A binder at this site has to cover exposed hydrophobic side chains while also satisfying the lysines, arginine and bare backbone groups around them. Burying the first kind of surface usually pays, but burying the second without a polar partner costs energy. The target is the protein component of ribonuclease P from Bacteroidales, and the binder is a nanobody.

Target sequence: MVNKRYSLSKEERLSWKRYIDQLFAEGQSFVAFPLRVVYLPLEEQMQAPVSILISVSKKKFKRAVKRNLIKRQVREAYRVRKYDLIDPLTEKDKRMLVAFLYLDKEIHPFSDIEKAMTKALNILRDKA

Starting nanobody: EVQLLESGGGEVQPGGSLRLSCAASGFTLSSNFMSWYRQAPGKQREWVSTIDPLGNTTYAESVKGRFTISRDNAKNTLYLQMSSLRAEDTAVYYCARLEIIISGGDVDHKEVWGQGTLVTVKP

Predicted starting complex, target first:
């Protein structure tokens, strides 16, 4: 049994512009409200099986404190369930880029984010 | 100047059909994630359907099998074909373009909306 880490490493963060451009040019999306999920399976050998980014609209949330709260909630919901996606991808030697875009103008309780993330990860697993 | 102009809304009987159009100007529609949203009275705006740059389509569960999103790249126009309409489909329907803004290692997004077109399904 592999010793699982639940922290998010640098390699699990999607920050390289070329990959971000590729994700939004070639990716597919669905909604697990309040999240829009954009994803792109890759055949390329990334260091991590899944790299994510989280976006909260500056137009909808002018204050950085609110945006950072939402990002922290989404990151935490992903972090504790991430192996639901990582494990199937690792077994198939597959990689995936994922963006979580927050759709709503209201802050949701963490329980809503957890439900949305669980639904999102189930859908993404089926695409692996 | 980016503009989205919806049309084709109106009154229809249950079980009926309508086709909504969204004429886009100021950008190439086919290079963007384009969506339909709707907002019923007293409700939050909800996602209906998306077409991505590669032409793949996705739908909210409530409209799967009844609604079809499509586009005409030559006319730079997005469509929503609605069939088997029900009272719960009554809403203002909005065309939306997803914009991604990458700045200094940060990713922001926003949606650019049209004015909306009203669809009323009479009981």
């Amino acid at each position: 049994m592999v010793n699982k880490r639940y922290s998010l490493s640098k390699e699990e963060r999607l920050s390289w512009k070329r990959y971000i451009d590729q994700l939004f040019a070639e990716g597919q999306s669905f909604v697990a409200f309040p999240l829009r999920v954009v994803y792109l399976p890759l055949e390329e050998q990334m260091q991590a099986p899944v790299s994510i980014l989280i976006s909260v609209s500056k137009k909808k949330f002018k204050r950085a404190v609110k945006r950072n709260l939402i990002k922290r909630q989404v990151r935490e919901a992903y972090r504790v369930r991430k192996y639901d996606l990582i494990d199937p991808l690792t077994e198939k030697d597959k990689r995936m880029l994922v963006a979580f875009l927050y759709l709503d103008k209201e802050i949701h309780p963490f329980s809503d984010i957890e439900k949305a993330m669980t639904k999102a990860l189930n859908i993404l697993r089926d695409k692996a | 100047e980016v503009q989205l102009l919806e049309s084709g809304g109106g009154e229809v009987q249950p079980g009926g059909s309508l086709r909504l159009s969204c004429a886009a100007s100021g950008f190439t529609l086919s290079s963007n994630f384009m969506s339909w949203y709707r907002q019923a009275p007293g409700k939050q705006r909800e996602w209906v359907s998306t077409i991505d740059p590669l032409g793949n389509t996705t739908y909210a569960e409530s409209v799967k099998g009844r609604f079809t999103i499509s586009r005409d790249n030559a006319k730079n126009t997005l469509y929503l074909q609605m069939s088997s309409l029900r009272a719960e489909d009554t809403a203002v329907y909005y065309c939306a373009r997803l914009e991604i803004i990458i700045s200094g290692g940060d990713v922001d997004h926003k949606e650019v909306w049209g004015q909306g077109t009203l669809v009323t399904v009479k009981p």

Every structure and every effect on binding here comes from a computer prediction, and none is measured. Numbering is sequential along each chain, with no antibody scheme. Edited residues belong to the binder, and the residues they touch to the target. Each mutant is made from the parent, the best design so far, and replaces it only by ranking higher.

## Mutant 1: position 52

The edit is tyrosine in place of Asp52, a CDR2 residue that only grazes the target's Gly27 and Gln28. Carrying it, the binder forms a predicted interaction weaker than the parent's. Tyr52 lies against Gln28 and Ser29 and hydrogen-bonds to Ser29, but the binder's Trp47 loses contact with the target's Val31. The large ring may gain its local contacts at the expense of the fit elsewhere.

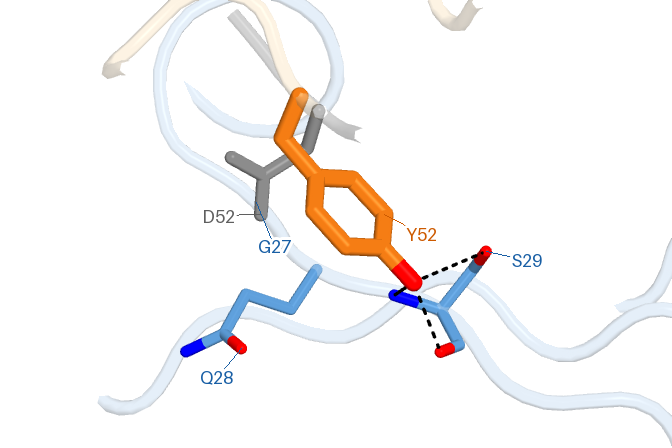
Tyrosine in place of Asp52, with the old side chain gray, the new one orange, and the target's Gly27, Gln28 and Ser29 blue. Each close-up shows one of several predicted models, with close polar atoms joined by dashes; the text follows the consensus of the predictions, so the two can differ.

## Mutant 2: positions 50, 52, 100, 108

This mutant has glutamine in place of both Thr50 and Asp52, glycine in place of Ile100, and glutamate in place of Asp108. In the parent, Thr50 hydrogen-bonds to the target's Arg36, Asp52 grazes Gly27 and Gln28, Ile100 rests on Phe24, and Asp108 engages Lys58. The predicted effect on binding is strongly unfavorable. No reliable pose emerges, and the loss cannot be assigned to any one edit.

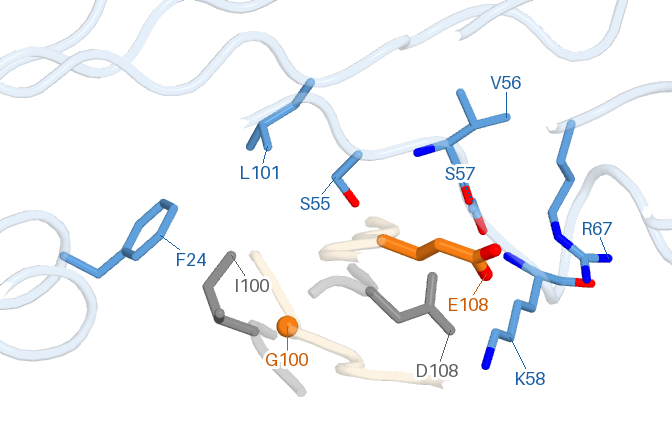
Glutamate in place of Asp108 and glycine in place of Ile100, laid onto the parent's pose near the target's Phe24, Lys58 and Leu101.

## Mutant 3: positions 35, 53, 54, 108

The edits are isoleucine in place of both Ser35 and Pro53, aspartate in place of Leu54, and asparagine in place of Asp108. Ser35 hydrogen-bonds to the target's Arg36, Pro53 brushes Phe24 and Ala25, Leu54 leans on Glu26, and Asp108 bonds to the Lys58 backbone. Together the edits are predicted to impair binding severely, leaving the binder's placement uncertain. An acid beside Glu26 and a lost hydroxyl at Arg36 are plausible costs, though neither is isolated.

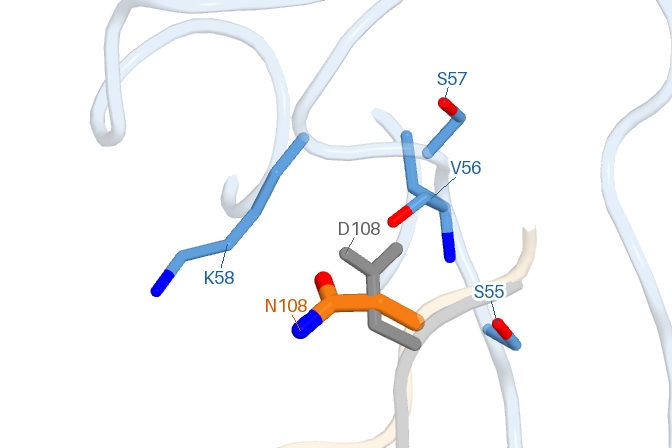
Asparagine in place of Asp108, beside the target's Ser55 through Lys58.

## Mutant 4: position 98

The edit is asparagine in place of Leu98, a CDR3 residue that sits against the target's Leu101. The modelled interaction is far weaker than the parent's, with no dependable pose. A polar amide is probably a poor substitute in a contact between leucines.

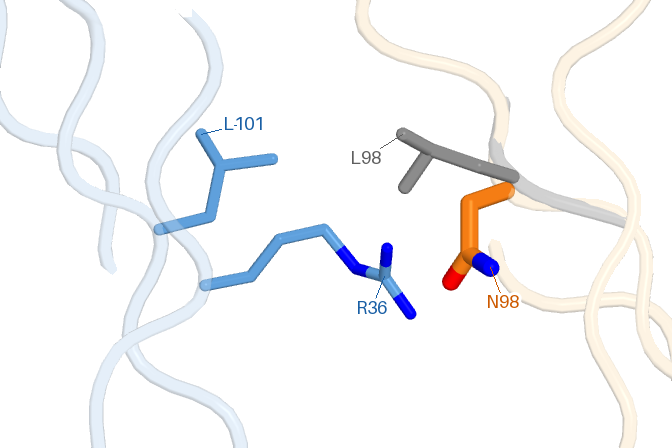
Asparagine in place of Leu98, laid onto the parent's pose near the target's Arg36 and Leu101.

## Mutant 5: position 33

Tryptophan goes in place of Phe33, whose ring reaches from CDR1 to the target's Phe24, Gly27, Gln28, Ser29 and Val38. The computed call is unfavorable. Trp33 keeps Phe24, Ser29 and Val38 and adds a hydrogen bond to the Phe24 backbone, but gives up Gly27 and Gln28. The patch seems to fit a phenyl ring better than the larger indole.

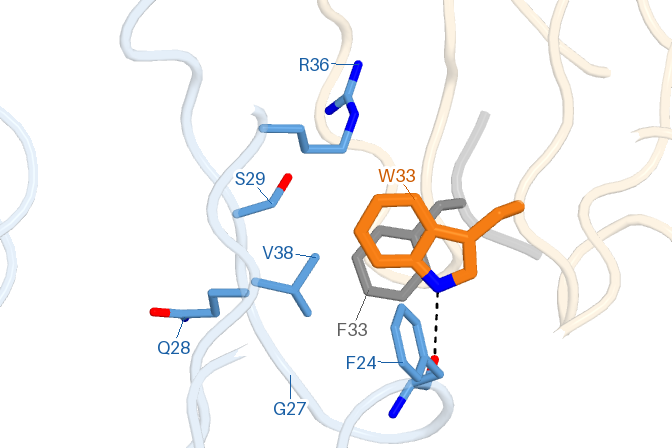
Tryptophan in place of Phe33, among the target's Phe24, Gly27, Gln28, Ser29 and Val38.

## Mutant 6: positions 35, 100, 102, 107

This mutant has tyrosine in place of Ser35, Ile100 and Val107, and phenylalanine in place of Ile102. Ser35 bonds to the target's Arg36, while the aliphatic residues cover Phe24, Ile20 and Leu53. These edits are expected to impair binding greatly. The pose is unresolved, so crowding by so many rings is only a guess.

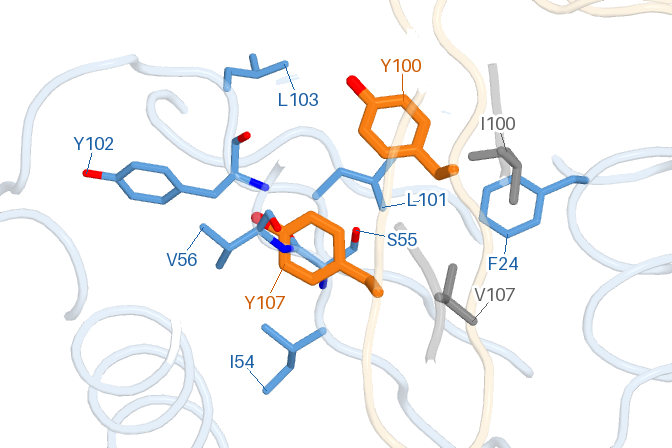
Tyrosine in place of Val107 and Ile100, laid onto the parent's pose near the target's Phe24, Ser55 and Leu101.

## Mutant 7: position 98

The edit is isoleucine in place of Leu98, the partner of the target's Leu101. With it, the predicted interaction is much weaker than the parent's, and no trustworthy pose results. Since both asparagine and an equally hydrophobic isomer fare badly, the position appears to need leucine's shape as well as its nonpolar character.

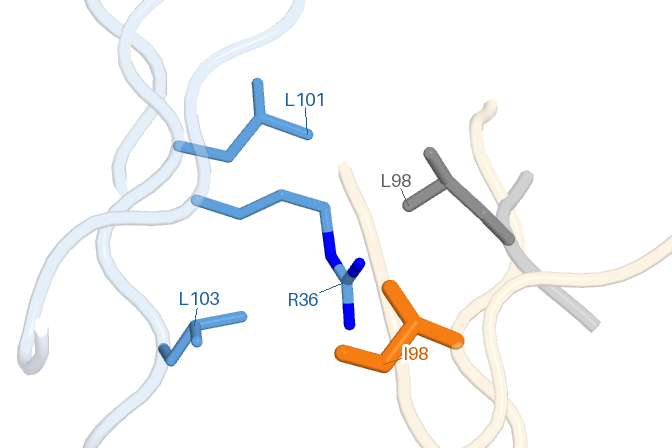
Isoleucine in place of Leu98, with the target's Arg36, Leu101 and Leu103.

## Mutant 8: position 58

Glutamine goes in place of Thr58, which hydrogen-bonds from CDR2 to the backbone of the target's Ser29. The predicted effect is about neutral, so the parent stays. Gln58 rests against Ser29 without that bond, and the new packing may roughly repay the loss.

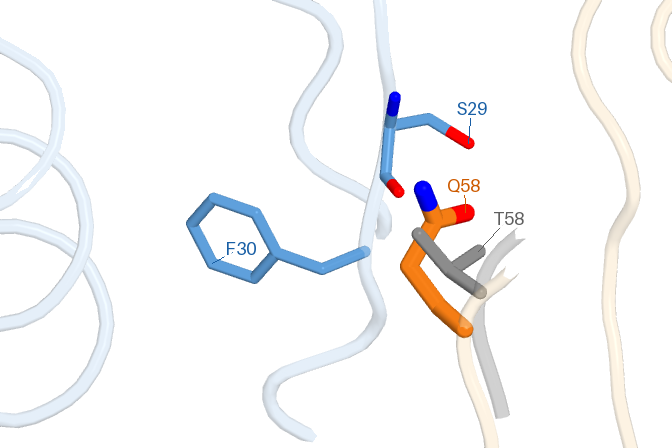
Glutamine in place of Thr58, beside the target's Ser29 and Phe30.

## Mutant 9: position 100

The edit is threonine in place of Ile100, which touches the target's Phe24 from CDR3. It sharply impairs modelled binding, and the binder cannot be placed with confidence. Threonine keeps the branching but is shorter and more polar, which suggests that Phe24 needs more hydrocarbon against it.

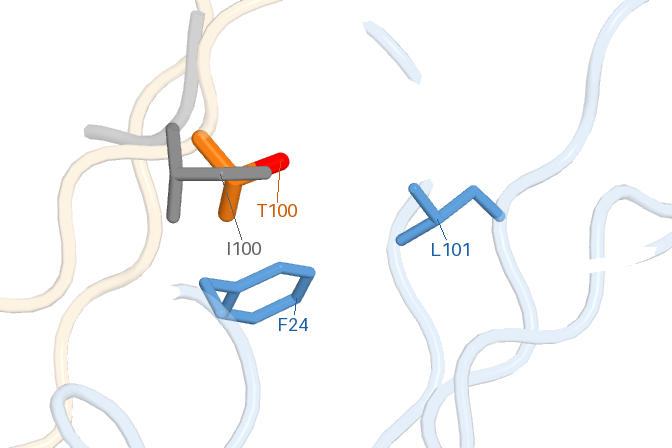
Threonine in place of Ile100, laid onto the parent's pose near the target's Phe24 and Leu101.

## Mutant 10: positions 33, 35, 107, 108

The edits are leucine in place of both Phe33 and Val107, valine in place of Ser35, and tyrosine in place of Asp108. In the parent, Phe33 covers the target's Phe24 patch, Val107 touches Ile20 and Leu53, Ser35 bonds to Arg36, and Asp108 holds Lys58. The mutant's computed interaction is weaker than the parent's.

The binder docks differently: Leu33 meets the target's Asp21, Val35 skims Ala25, Leu107 lies on Phe24 and Leu53, and Tyr108 has no consistent partner. Losing several anchors together may explain the move.

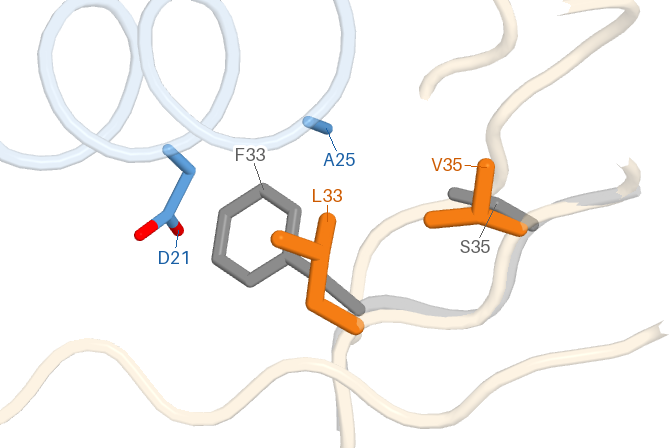
Leucine in place of Phe33 and valine in place of Ser35, with the parent laid onto the new pose near the target's Asp21 and Ala25.

## Mutant 11: positions 33, 35, 106, 108

This mutant has leucine in place of both Phe33 and Asp106, tryptophan in place of Ser35, and threonine in place of Asp108. Asp106 forms salt bridges with the target's Lys58 and Lys71, while Phe33, Ser35 and Asp108 engage the Phe24 patch, Arg36 and Lys58, respectively. The predicted call is strongly unfavorable, and no reliable pose remains. Stripping acids from beside lysines could contribute, as could bulk beside Arg36.

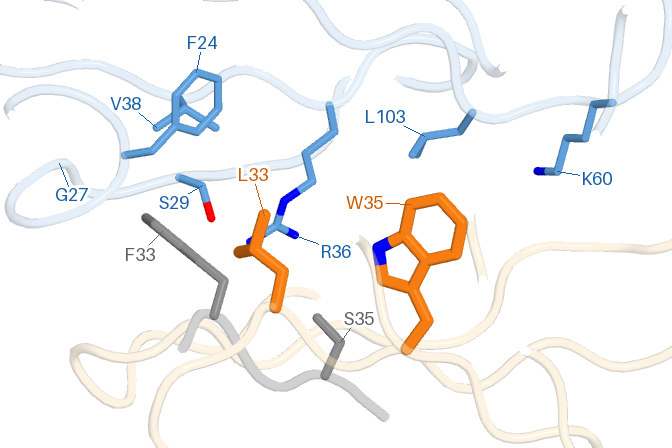
Leucine in place of Phe33 and tryptophan in place of Ser35, near the target's Phe24, Arg36 and Val38.

## Mutant 12: position 100

Serine goes in place of Ile100, the neighbor of the target's Phe24. In this binder the edit is predicted to impair binding heavily, and the pose is uncertain. As with threonine, a small hydroxyl side chain probably leaves the ring poorly covered.

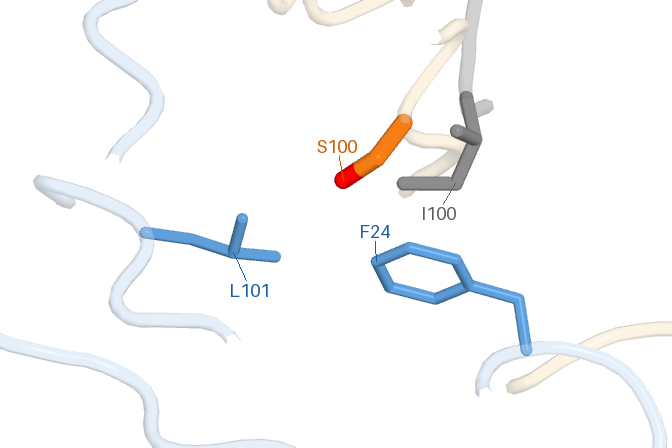
Serine in place of Ile100, laid onto the parent's pose near the target's Phe24 and Leu101.

## Mutant 13: position 111

The edit is isoleucine in place of Glu111, which forms a salt bridge from CDR3 to the target's Lys60. Carrying it, the binder is expected to bind more weakly than the parent. Ile111 finds no lasting contact, so the missing charge pair is the likely cost.

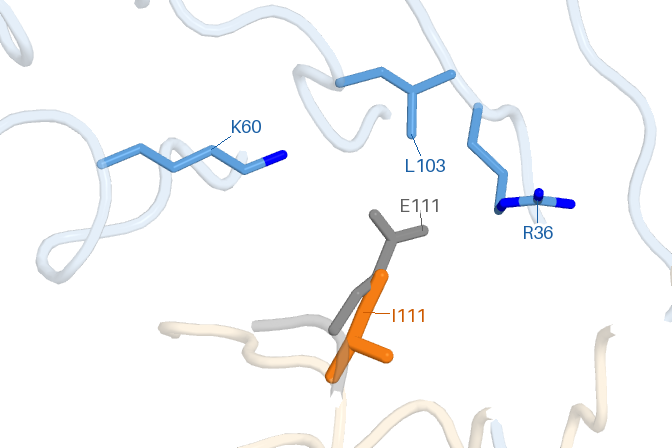
Isoleucine in place of Glu111, with the target's Arg36, Lys60 and Leu103.

## Mutant 14: position 109

Valine goes in place of His109. This CDR3 histidine lies across the target's Ser55, Val56, Ser57 and Leu101, bonding through its backbone to Ser55 and Ser57 and through its ring to Ser55 and the Tyr102 backbone. The computed effect is strongly unfavorable, with no dependable pose. A short, branched side chain probably cannot fill the space the ring occupies.

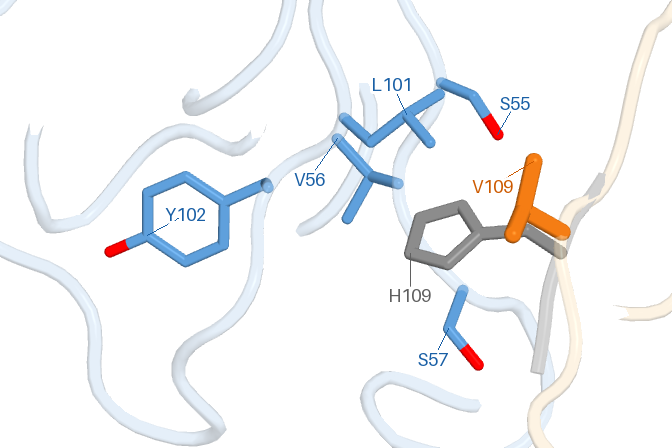
Valine in place of His109, among the target's Ser55, Val56, Ser57, Leu101 and Tyr102.

## Mutant 15: position 100

The edit is methionine in place of Ile100, which rests on the target's Phe24. It has essentially no effect on predicted binding and is not carried forward. Met100 still reaches Phe24, although the binder's Leu54 leaves Glu26 and its His109 loses the bond to Tyr102. Set beside threonine and serine, this suggests that nonpolar bulk matters more here than exact shape.

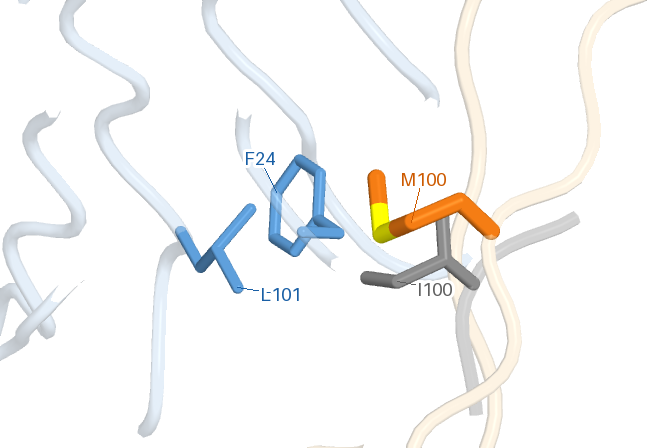
Methionine in place of Ile100, beside the target's Phe24 and Leu101.

## Mutant 16: position 54

Alanine goes in place of Leu54, which leans from CDR2 on the target's Glu26. The predicted interaction is stronger than the parent's, and this mutant becomes the parent. Ala54 touches Gln28, and the binder's Pro53 now meets Glu26. Removing a bulky hydrophobic group from beside an acid may let the loop settle more comfortably.

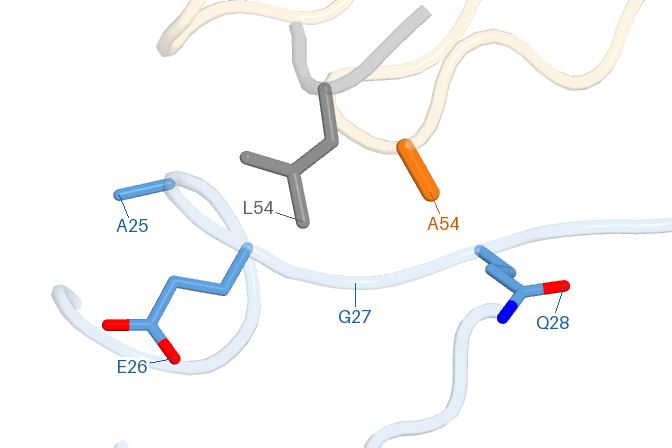
Alanine in place of Leu54, beside the target's Ala25 through Gln28.

## Mutant 17: position 52

The edit is asparagine in place of Asp52, which in the current parent touches the target's Gln28 and bonds to the Ser29 backbone. The computed call is favorable, and the edit joins Ala54 in the new parent.

The pose shifts, with Asn52 lying on Gly27 and hydrogen-bonding to the backbones of Glu26 and Gly27. The binder's Ser35 and Tyr37 regain the bonds to Arg36 seen at the start, and its Trp47 meets Phe30. Contacts lapse from the binder's Pro53 to Glu26, Ala54 to Gln28, and Leu98 to Phe24. Asparagine probably suits the spot because it can donate hydrogen bonds to backbone carbonyls, without aspartate's charge or tyrosine's bulk.

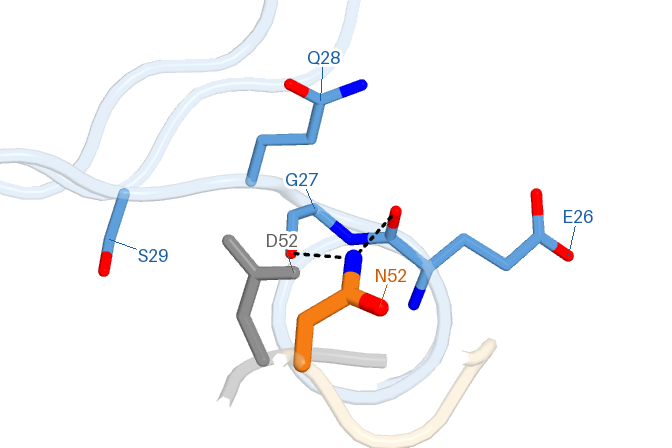
Asparagine in place of Asp52, beside the target's Glu26 through Ser29.

## Mutant 18: positions 53, 54, 105, 109

This mutant has arginine in place of both Pro53 and Ala54, leucine in place of Gly105, and phenylalanine in place of His109. Pro53 and Ala54 only skim the target's Phe24 to Glu26 stretch, and Gly105 hardly reaches Ile20. His109 lies on Ser55 through Ser57 and Leu101, its ring bonded to Ser55 and the Tyr102 backbone. Together the edits improve predicted binding, and all are kept.

Arg53 rests on Phe24, Arg54 forms a salt bridge with Glu26, and Leu105 spreads over Ser15, Trp16, Lys17 and Ile20, while the binder's Val107 leaves Ile20. Phe109 keeps histidine's packing and the backbone bond to Ser57. Given the valine result, a flat ring may matter more there than side-chain hydrogen bonds. The new charge pair and added burial could both help, but no edit can be credited alone.

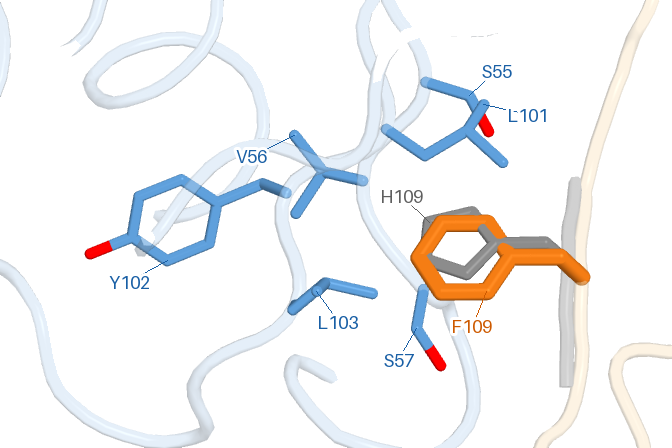
Phenylalanine in place of His109, among the target's Ser55 through Ser57 and Leu101 through Leu103.

## The resulting design

Mutant 18 is the best overall, with predicted binding far better than the start's. It carries Asn52, Arg53, Arg54, Leu105 and Phe109. Its interface is modelled with confidence, although the binder's Lys64 sits near the like charge of the target's Lys127.

Final sequence: EVQLLESGGGEVQPGGSLRLSCAASGFTLSSNFMSWYRQAPGKQREWVSTINRRGNTTYAESVKGRFTISRDNAKNTLYLQMSSLRAEDTAVYYCARLEIIISGLDVDFKEVWGQGTLVTVKP

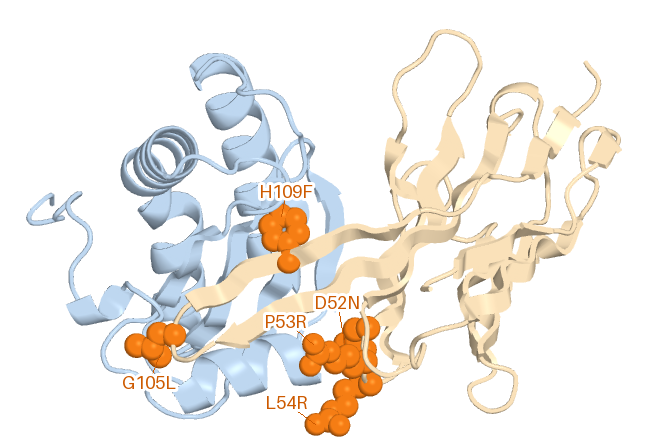
The whole final complex, with the target pale blue, the binder pale orange, and side chains that differ from the start as orange spheres.

The predictions favor a binder that covers the target's hydrophobic residues with well-fitted side chains. That means phenylalanine at binder position 33 against Phe24 and Val38, leucine at 98 against Leu101, isoleucine or methionine at 100 against Phe24, and an aromatic ring at 109 over Ser55 through Ser57.

Around that core, they favor matched polar partners: asparagine at 52 for the target's Glu26 and Gly27 backbone, and glutamate at 111 for Lys60. The best design also keeps hydroxyls at 35, 37 and 50 for Arg36 and acids at 106 and 108 near Lys58, though none is tested alone. Alanine is preferred to leucine at 54, while arginines at 53 and 54 and leucine at 105 are supported only as a group with Phe109. Position 58 accepts threonine or glutamine.

The predictions argue against small polar residues at binder position 100, asparagine or isoleucine at 98, valine at 109, tryptophan at 33, tyrosine at 52, and trading the acid at 111 for a hydrophobic side chain.